Tuning an antibody against a HEPN domain protein

The starting design is an antibody Fv that sits against a mostly helical face of its target, a HEPN domain-containing protein from Liquorilactobacillus satsumensis. All structures and binding effects described here come from computation, not from experiment.

Target: MEEKNYYLERAGIYRDGAQNAIELAAAGNLYTATLIFTSIKKASASELKKNTTNKAYHELLLKISESVEDKQELLNELGNIRQSCRNFIATFNKG

Starting design: VH: EVQLVESGGGLVQPGGSLRLSCAASGFTFSSSFMVWVRQAPGKGLEWVAFINSSGSSTYYADTMKGRFTISRDNSKNTLYLQMNSLRAEDTAVYYCTRNFLNDNQFSVWGQGTLVTVSS VL: DIQMTQSPSSLSASVGDRVTITCSASSSVNIYYWYQQKPGKSPKPWIYRASKLVSGVPSRFSGSGSGTDFTLTISSLQPEDFATYYCQHLYIFFWTFGQGTKVEIK

Computed backbone of the complex, before any changes:
């Protein structure tokens, strides 16, 4: 698999995970939305340990892994993750 | 009563295609995330594919990627699995079930539909 | 990327025995379900959120664990408990199943 496809695929998974959690929270399934949020944080933290060579992707992982686990901020944090992933994908495709 | 009924299984030759259906009733299908899970004879459970409530997000296990397509028709309360380029290793009972339930909702699995891939 | 190892793969036990099944993950996870499956039947959700019993599950069943290690315990095995048990975890929105533990009559 090409390294370019790896970063785009991973960022897409994080983006879609955040989107799906937002939809679940809006539908009243806050418990499962929180589980997905926690899983996104753990996945990104685990990936940071693998030492990526792409600086922008490393910074994306840091931002995701450092998101605040607070029920009152859940939707805001998920929105920030989704937007950070969108920004990475847009910039990565141009360069 | 929540019901999920799988259909479309049968005997097919290697390289062939089948379309599985899952008819849903007793819950709001259009707001539910759905998955396909399979079980080869005498083997464990294997996740196959995921689809969100609108159908805008789909994901597949690596071994099915490029060969299987999950889809849904919310107006018919039906989930689909299009299986192409079938191999002997795809022989299994295929189940549909709901993903992501509230604490008060328990997943109900259908009875499954058998796909047999053999010459 | 997360591996789930279920242990033992099978066990033989007598009615009345205490039975413990373990599920270990390669990294910290939240187990979504334990399932019971009898031959020729679809899987049934059995325990959720690691420790909560699905409605209708007998109180002799219990679940525990956090992080990487989770257990299902049957305090006094009954004839209807002979089945295969699966753990399942959630990774973002992906499902991963343990390999299963077959509980058989000794």
């Amino acid at each position: 698999m090409e390294e370019k496809n790896y970063y785009l695929e991973r960022a897409g998974i994080y983006r879609d995970g955040a989107q799906n959690a937002i939809e679940l929270a809006a539908a009243g399934n806050l418990y499962t939305a929180t589980l997905i949020f926690t899983s996104i944080k753990k996945a990104s933290a685990s990936e940071l340990k693998k030492n990526t060579t792409n600086k922008a992707y490393h910074e994306l992982l840091l931002k995701i892994s450092e998101s605040v686990e607070d029920k009152q901020e859940l939707l805001n944090e998920l929105g920030n993750i989704r937007q950070s992933c969108r920004n990475f994908i847009a910039t990565f495709n141009k360069g | 009563e929540v019901q999920l009924v799988e259909s479309g299984g049968g005997l097919v030759q290697p390289g062939g295609s089948l379309r599985l259906s899952c008819a849903a009733s007793g819950f709001t299908f259009s707001s539910s995330f759905m998955v396909w899970v399979r079980q080869a004879p005498g083997k464990g459970l294997e996740w196959v594919a995921f689809i969100n409530s609108s159908g805008s997000s789909t994901y597949y296990a690596d071994t099915m990627k490029g060969r299987f397509t999950i889809s849904r028709d919310n107006s018919k309360n039906t989930l689909y699995l299009q299986m192409n380029s079938l191999r002997a290793e795809d022989t299994a009972v295929y189940y549909c079930t709901r993903n992501f339930l509230n604490d008060n909702q328990f997943s109900v699995w259908g009875q499954g539909t058998l796909v047999t891939v053999s010459s | 990327d997360i591996q789930m190892t279920q242990s033992p793969s099978s066990l033989s036990a007598s009615v009345g025995d205490r039975v413990t099944i373990t599920c270990s993950a390669s990294s910290s996870v939240n187990i979504y379900y334990w399932y019971q499956q009898k031959p020729g039947k679809s899987p049934k959700p059995w325990i959720y959120r690691a420790s909560k019993l699905v409605s209708g599950v007998p109180s002799r069943f219990s679940g525990s664990g956090s992080g990487t290690d989770f257990t299902l315990t049957i305090s006094s095995l009954q004839p209807e408990d002979f089945a295969t048990y699966y753990c399942q975890h959630l990774y973002i929105f992906f499902w991963t199943f343990g390999q299963g533990t077959k509980v058989e009559i000794k």

Heavy-chain residues are prefixed H: and light-chain residues L:, while unprefixed residues belong to the target. Numbering runs sequentially along each chain.

On the heavy side, H:F33 rests against N20 and L24, H:Y59 lies over I13 and D16, and CDR-H3 reaches the loop residue N29. On the light side, CDR-L1 meets L35, CDR-L2 meets Y31, and CDR-L3 spans I13 to A43. Each step mutates the current lead, initially this design, and is compared with it.

Does the H:F100L/L:I92P variant gain or lose predicted affinity?

Result: It loses a great deal. In CDR-H3, the backbone hydrogen bond from H:F100 to N29 disappears, and leucine only grazes the target. In CDR-L3, L:I92 lies against S39 and I40 and makes a backbone hydrogen bond to S39. Proline, which has no backbone NH, gives up that bond and I40, touching I36 and S39 instead. Either mutation could be responsible.

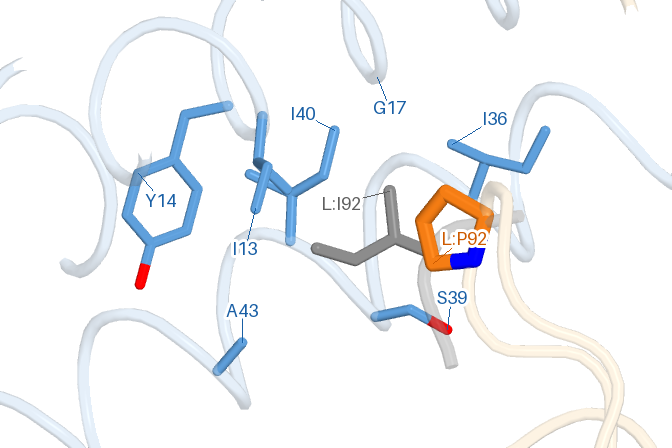
L:I92P near I36, S39 and I40, with the old side chain in gray, the new one in orange and target residues in blue. Here and below, any dashes link polar atoms that lie close in one sampled model; the description keeps to bonds found in a majority of the models.

Which direction does predicted binding move with L:R49F/L:F94Y?

Result: It stays about flat, and the starting design remains the lead. Phenylalanine at L:49 trades arginine's hydrogen bond to Y31 for nonpolar contact with both Y31 and L35. At L:94, tyrosine touches I13 just as phenylalanine does. Small gains and losses may cancel.

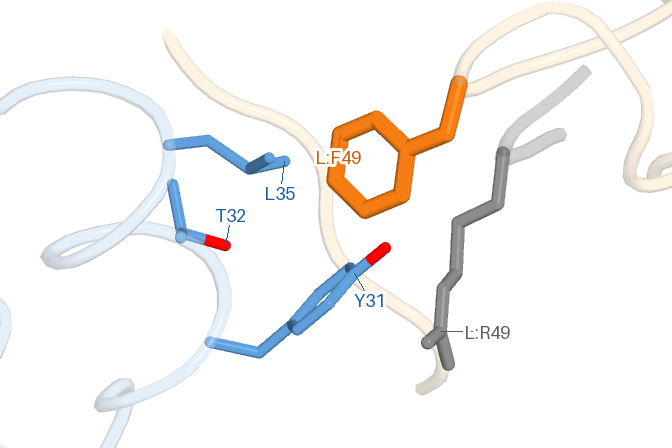
L:R49F beside Y31, T32 and L35.

Is the target expected to be bound less tightly after H:N52I/H:Y59L?

Result: Yes, far less tightly. Both mutations are in CDR-H2, where H:N52 only skims N20, but H:Y59 covers I13 and hydrogen-bonds to D16. Leucine cannot supply that bond. The variant has no reliable modelled placement, so its new contacts are unknown.

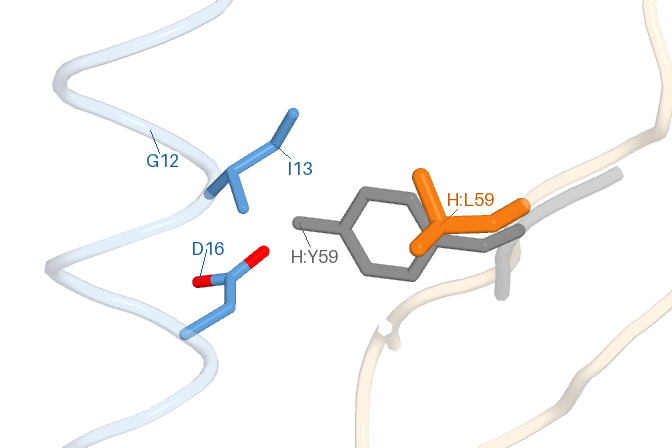
H:Y59L near G12, I13 and D16, with the variant laid onto the earlier design's pose.

Does H:F33Y/H:F100Y improve predicted binding, or is it a liability?

Result: It improves binding and becomes the current lead. Each ring gains a hydroxyl. H:Y33, in CDR-H1, keeps N20 and adds a hydrogen bond to E23. H:Y100 settles against N20, L24, T32 and I36, where phenylalanine offered just a backbone bond to N29. Tyrosine plausibly suits this mixed polar and greasy surface, though the credit belongs to the pair.

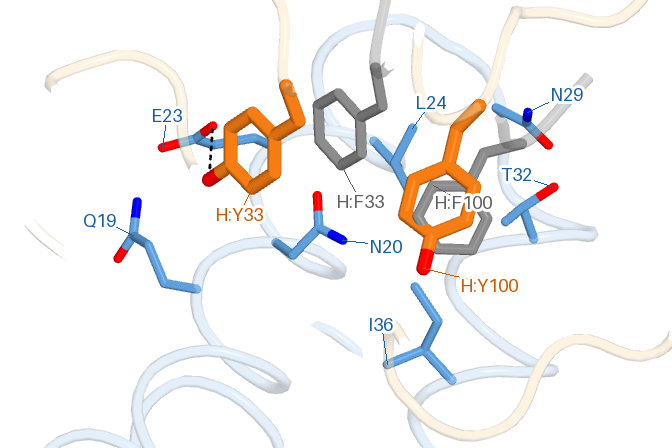
H:F33Y and H:F100Y among N20, E23, L24, T32 and I36.

Is affinity predicted to rise or fall for the H:Y100S/L:Y91D variant?

Result: It falls steeply. Serine is too short to replace the H:Y100 ring, and aspartate in CDR-L3 loses the contacts L:Y91 makes with S39 and A43. Neither new residue holds on to the target, so the loss probably reflects missing aromatic surface at one or both sites.

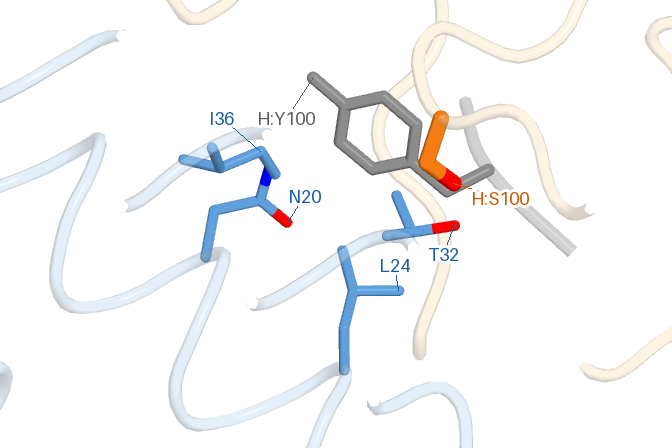
H:Y100S facing N20, L24, T32 and I36.

Which way does H:S57K/H:Y59F move modelled binding?

Result: Sharply downward. In the lead, H:S57 and H:Y59 both hydrogen-bond to D16, and the tyrosine also bonds to the G12 backbone. Lysine forms a salt bridge with D16 but brings its positive charge close to R15. Phenylalanine, lacking the hydroxyl, loses both of tyrosine's bonds and only brushes I13 and D16. The salt bridge apparently cannot cover these costs.

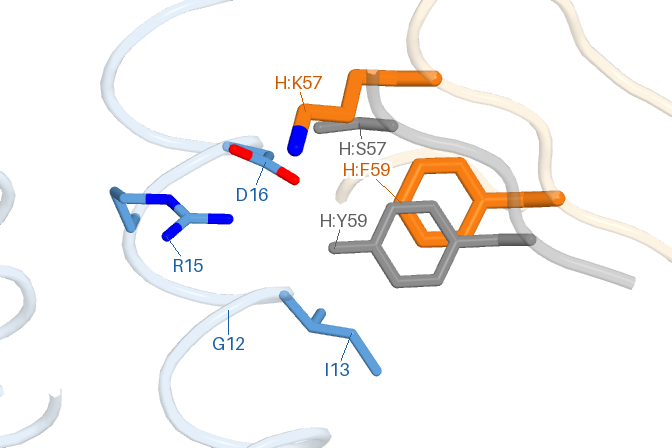
H:S57K and H:Y59F around G12, I13, R15 and D16.

Will the predicted grip on the target loosen after H:Y59D?

Result: Yes, greatly, and no dependable pose emerges. This single mutation shows that H:Y59 matters in its own right. Aspartate removes the ring covering I13 and would put a negative charge near D16, likely replacing a hydrogen bond with repulsion.

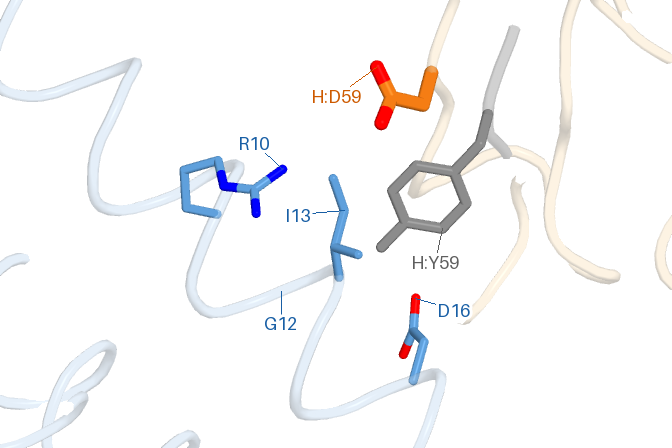
H:Y59D near G12, I13 and D16.

Is L:I92L a help or a liability for computed binding?

Result: It is a serious liability. Isoleucine touches I13, S39 and I40, with a backbone bond to S39, while leucine retains only I40. The backbone bond from L:S28 to K42 goes too. The two side chains are equally large and similarly greasy, which suggests that isoleucine's branching near the backbone is what fits here.

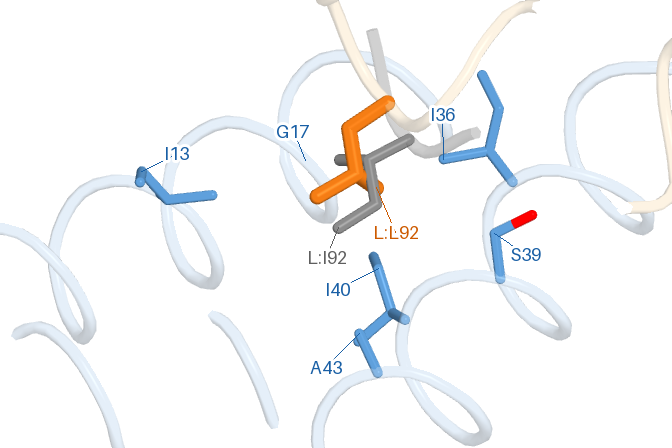
L:I92L among I13, S39 and I40.

Does predicted affinity grow or shrink with H:Y33R/H:L101T?

Result: It shrinks considerably. Arginine replaces the H:Y33 ring with a hydrogen bond to N20 and a salt bridge to E23. Threonine in CDR-H3 loses the backbone bond from H:L101 to N29, although H:N102 picks one up. L:I92 also loses I13 and its bond to S39. The new polar links seem not to repay the lost packing.

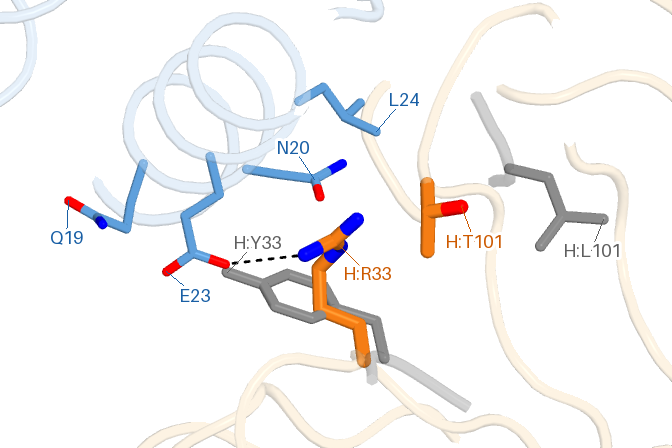
H:Y33R beside N20, E23 and L24.

Where does H:Y59F/L:N30A take predicted binding?

Result: A long way down. In CDR-L1, alanine touches L35 as asparagine does. Phenylalanine at H:59 still meets D16 but loses I13 and both hydrogen bonds. The missing hydroxyl is the likelier cause, although it is not tested alone.

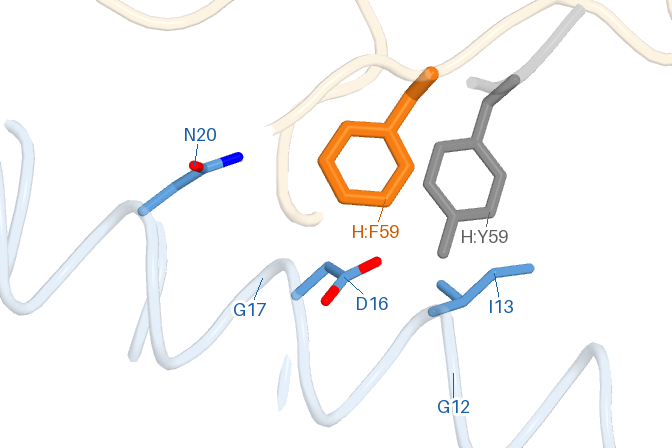
H:Y59F near G12, I13 and D16.

Should we expect the target to be held less tightly after L:N30D/L:F94Y?

Result: No, more tightly, and both mutations join the current lead. The local contacts explain little: L:D30 only skims L35 and K42, and L:Y94 keeps the existing contact with I13. Elsewhere, H:Y100 gains a hydrogen bond to N20 and H:N102 returns to N29. A negative charge near K42 may help, but the two mutations cannot be separated.

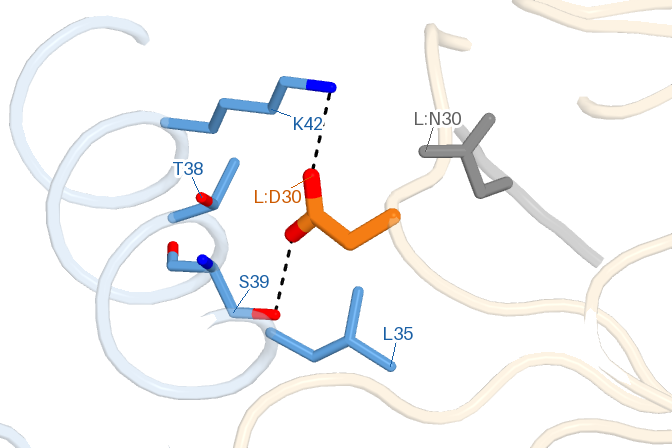
L:N30D near L35 and K42, with the old binder laid onto the new pose.

Does L:F93M help or hurt modelled binding?

Result: It helps, and it is carried forward. Phenylalanine at this CDR-L3 position rests on I13, whereas methionine lies against D16. Next door, L:I92 gains contact with I13 and Y14. The slimmer, more flexible side chain may let its neighbour sit closer to the helix.

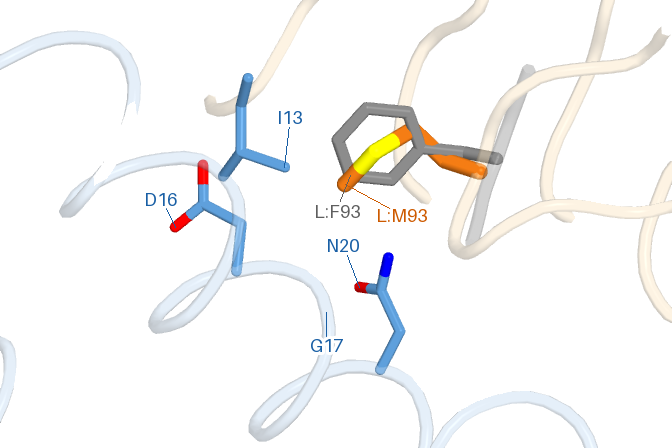
L:F93M beside I13, D16, G17 and N20.

Is the H:Y59W/L:S28R variant predicted to gain or lose affinity?

Result: It loses heavily. Tryptophan preserves the contact with I13 and the hydrogen bond to D16, but not the bond to G12. In CDR-L1, arginine gives up the L:S28 backbone bond to K42 and sets a positive charge beside that lysine. H:Y100 also loses its bonds to N20 and N29. Repulsion, the larger ring or both could be unsettling the fit.

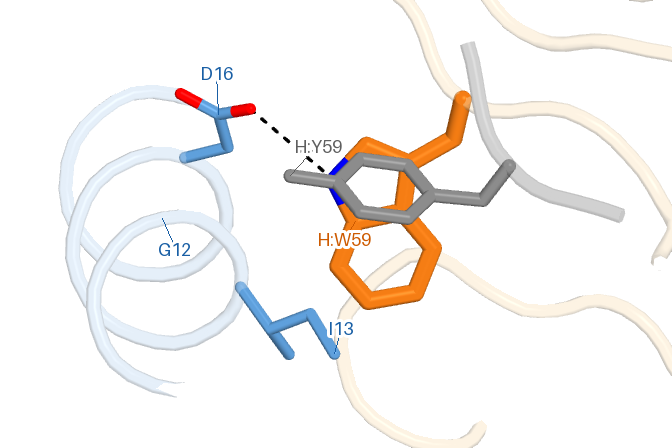
H:Y59W near G12, I13 and D16.

In which direction does H:Y33R/H:F50L shift computed binding?

Result: Downward. Arginine again bonds to N20 and pairs with E23, at the expense of tyrosine's contact with L24. H:F50, in CDR-H2, only grazes N20, and leucine makes no lasting contact. The whole pose shifts, costing H:S57 its bond to D16 and H:Y59 its hold on G12 and I13. The two rings may help position the heavy chain.

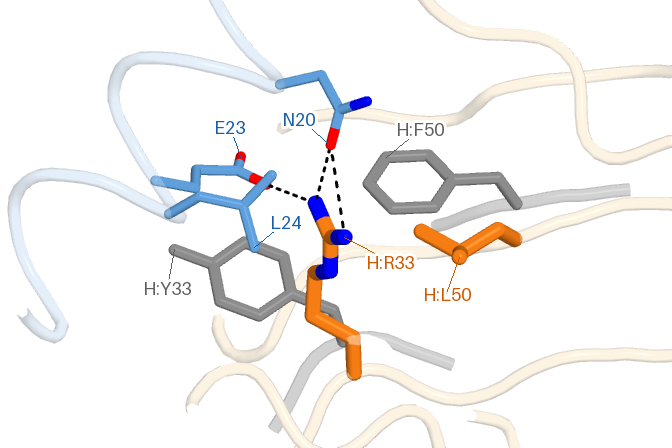
H:Y33R and H:F50L near N20, E23 and L24, with the old binder laid onto the new pose.

Will modelled binding be looser after H:Y100G?

Result: Yes, it is looser. Glycine makes a backbone bond to T32 but gives up the ring's packing and the bonds to N20 and N29. H:Y33 loses its bond to E23 as well. New links, including a salt bridge from L:D30 to K42, apparently fall short of replacing them. Made alone, this mutation supports a real contribution from H:Y100.

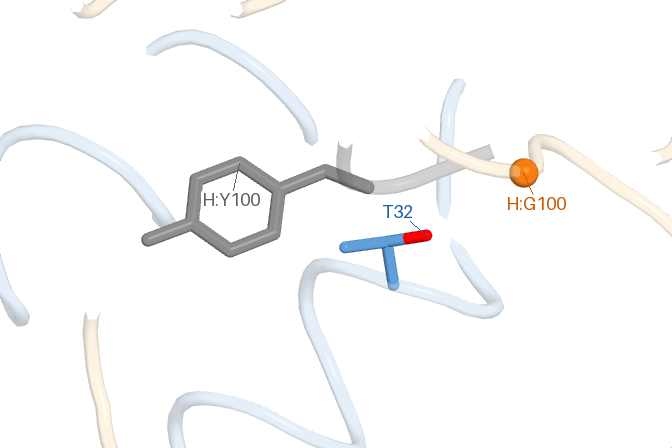
H:Y100G near T32, with the old binder laid onto the new pose.

Does H:D103I/L:Y91I improve predicted binding, or count against it?

Result: It counts strongly against it. In CDR-H3, isoleucine makes fuller contact with Y31 than aspartate does. At L:91, however, isoleucine loses tyrosine's contact with A43 and only brushes S39, while L:I92 slips off S39. The shorter reach at L:91 is a plausible cause, though the loss of aspartate could also matter.

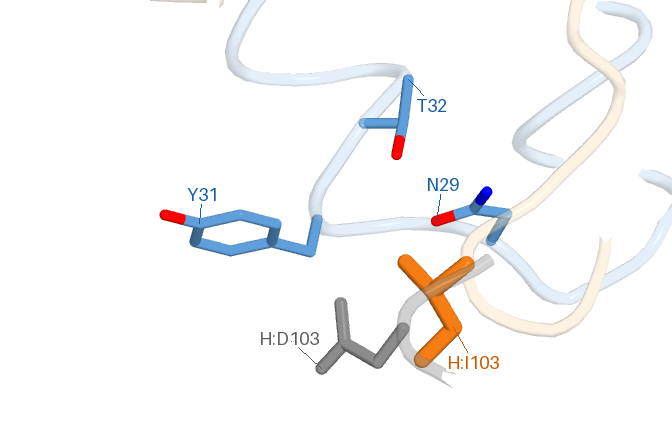
H:D103I beside N29, Y31 and T32.

The best design overall is the lead produced by L:F93M. It carries H:F33Y/H:F100Y/L:N30D/L:F93M/L:F94Y, has a confidently modelled interface, and is predicted to bind far better than the start.

Final design: VH: EVQLVESGGGLVQPGGSLRLSCAASGFTFSSSYMVWVRQAPGKGLEWVAFINSSGSSTYYADTMKGRFTISRDNSKNTLYLQMNSLRAEDTAVYYCTRNYLNDNQFSVWGQGTLVTVSS VL: DIQMTQSPSSLSASVGDRVTITCSASSSVDIYYWYQQKPGKSPKPWIYRASKLVSGVPSRFSGSGSGTDFTLTISSLQPEDFATYYCQHLYIMYWTFGQGTKVEIK

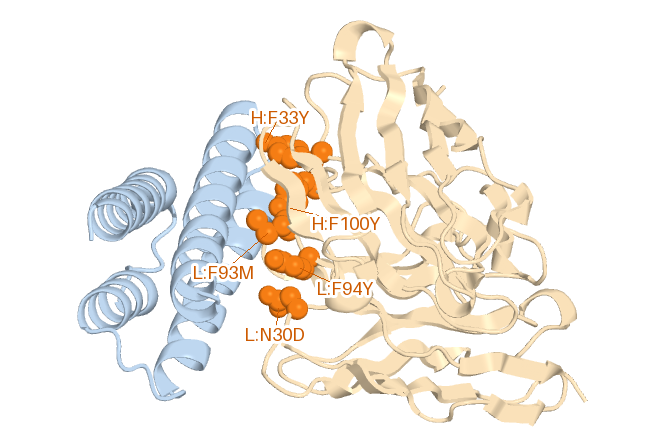
The final complex, with the target in pale blue, the binder in pale orange and side chains that differ from the start as orange spheres.

For this target, the predictions favor tyrosines that combine packing with hydrogen bonding: H:Y59 at G12, I13 and D16, H:Y33 at N20, E23 and L24, and H:Y100 across N20, L24, T32 and I36. On the light chain they favor isoleucine at L:92 against I13, Y14, S39 and I40, with flexible methionine beside it at L:93. Less certainly, they support keeping L:Y91 over A43 and pairing L:D30 with L:Y94.

The predictions disfavor replacing H:Y59, shrinking H:Y100 or reshaping L:I92. Like charges near D16, R15 or K42 appear only in poorer variants, and no variant that trades H:Y33 or H:S57 for a salt bridge comes out ahead. Close-fitting side chains with well-placed hydroxyls look like the better choice on this surface.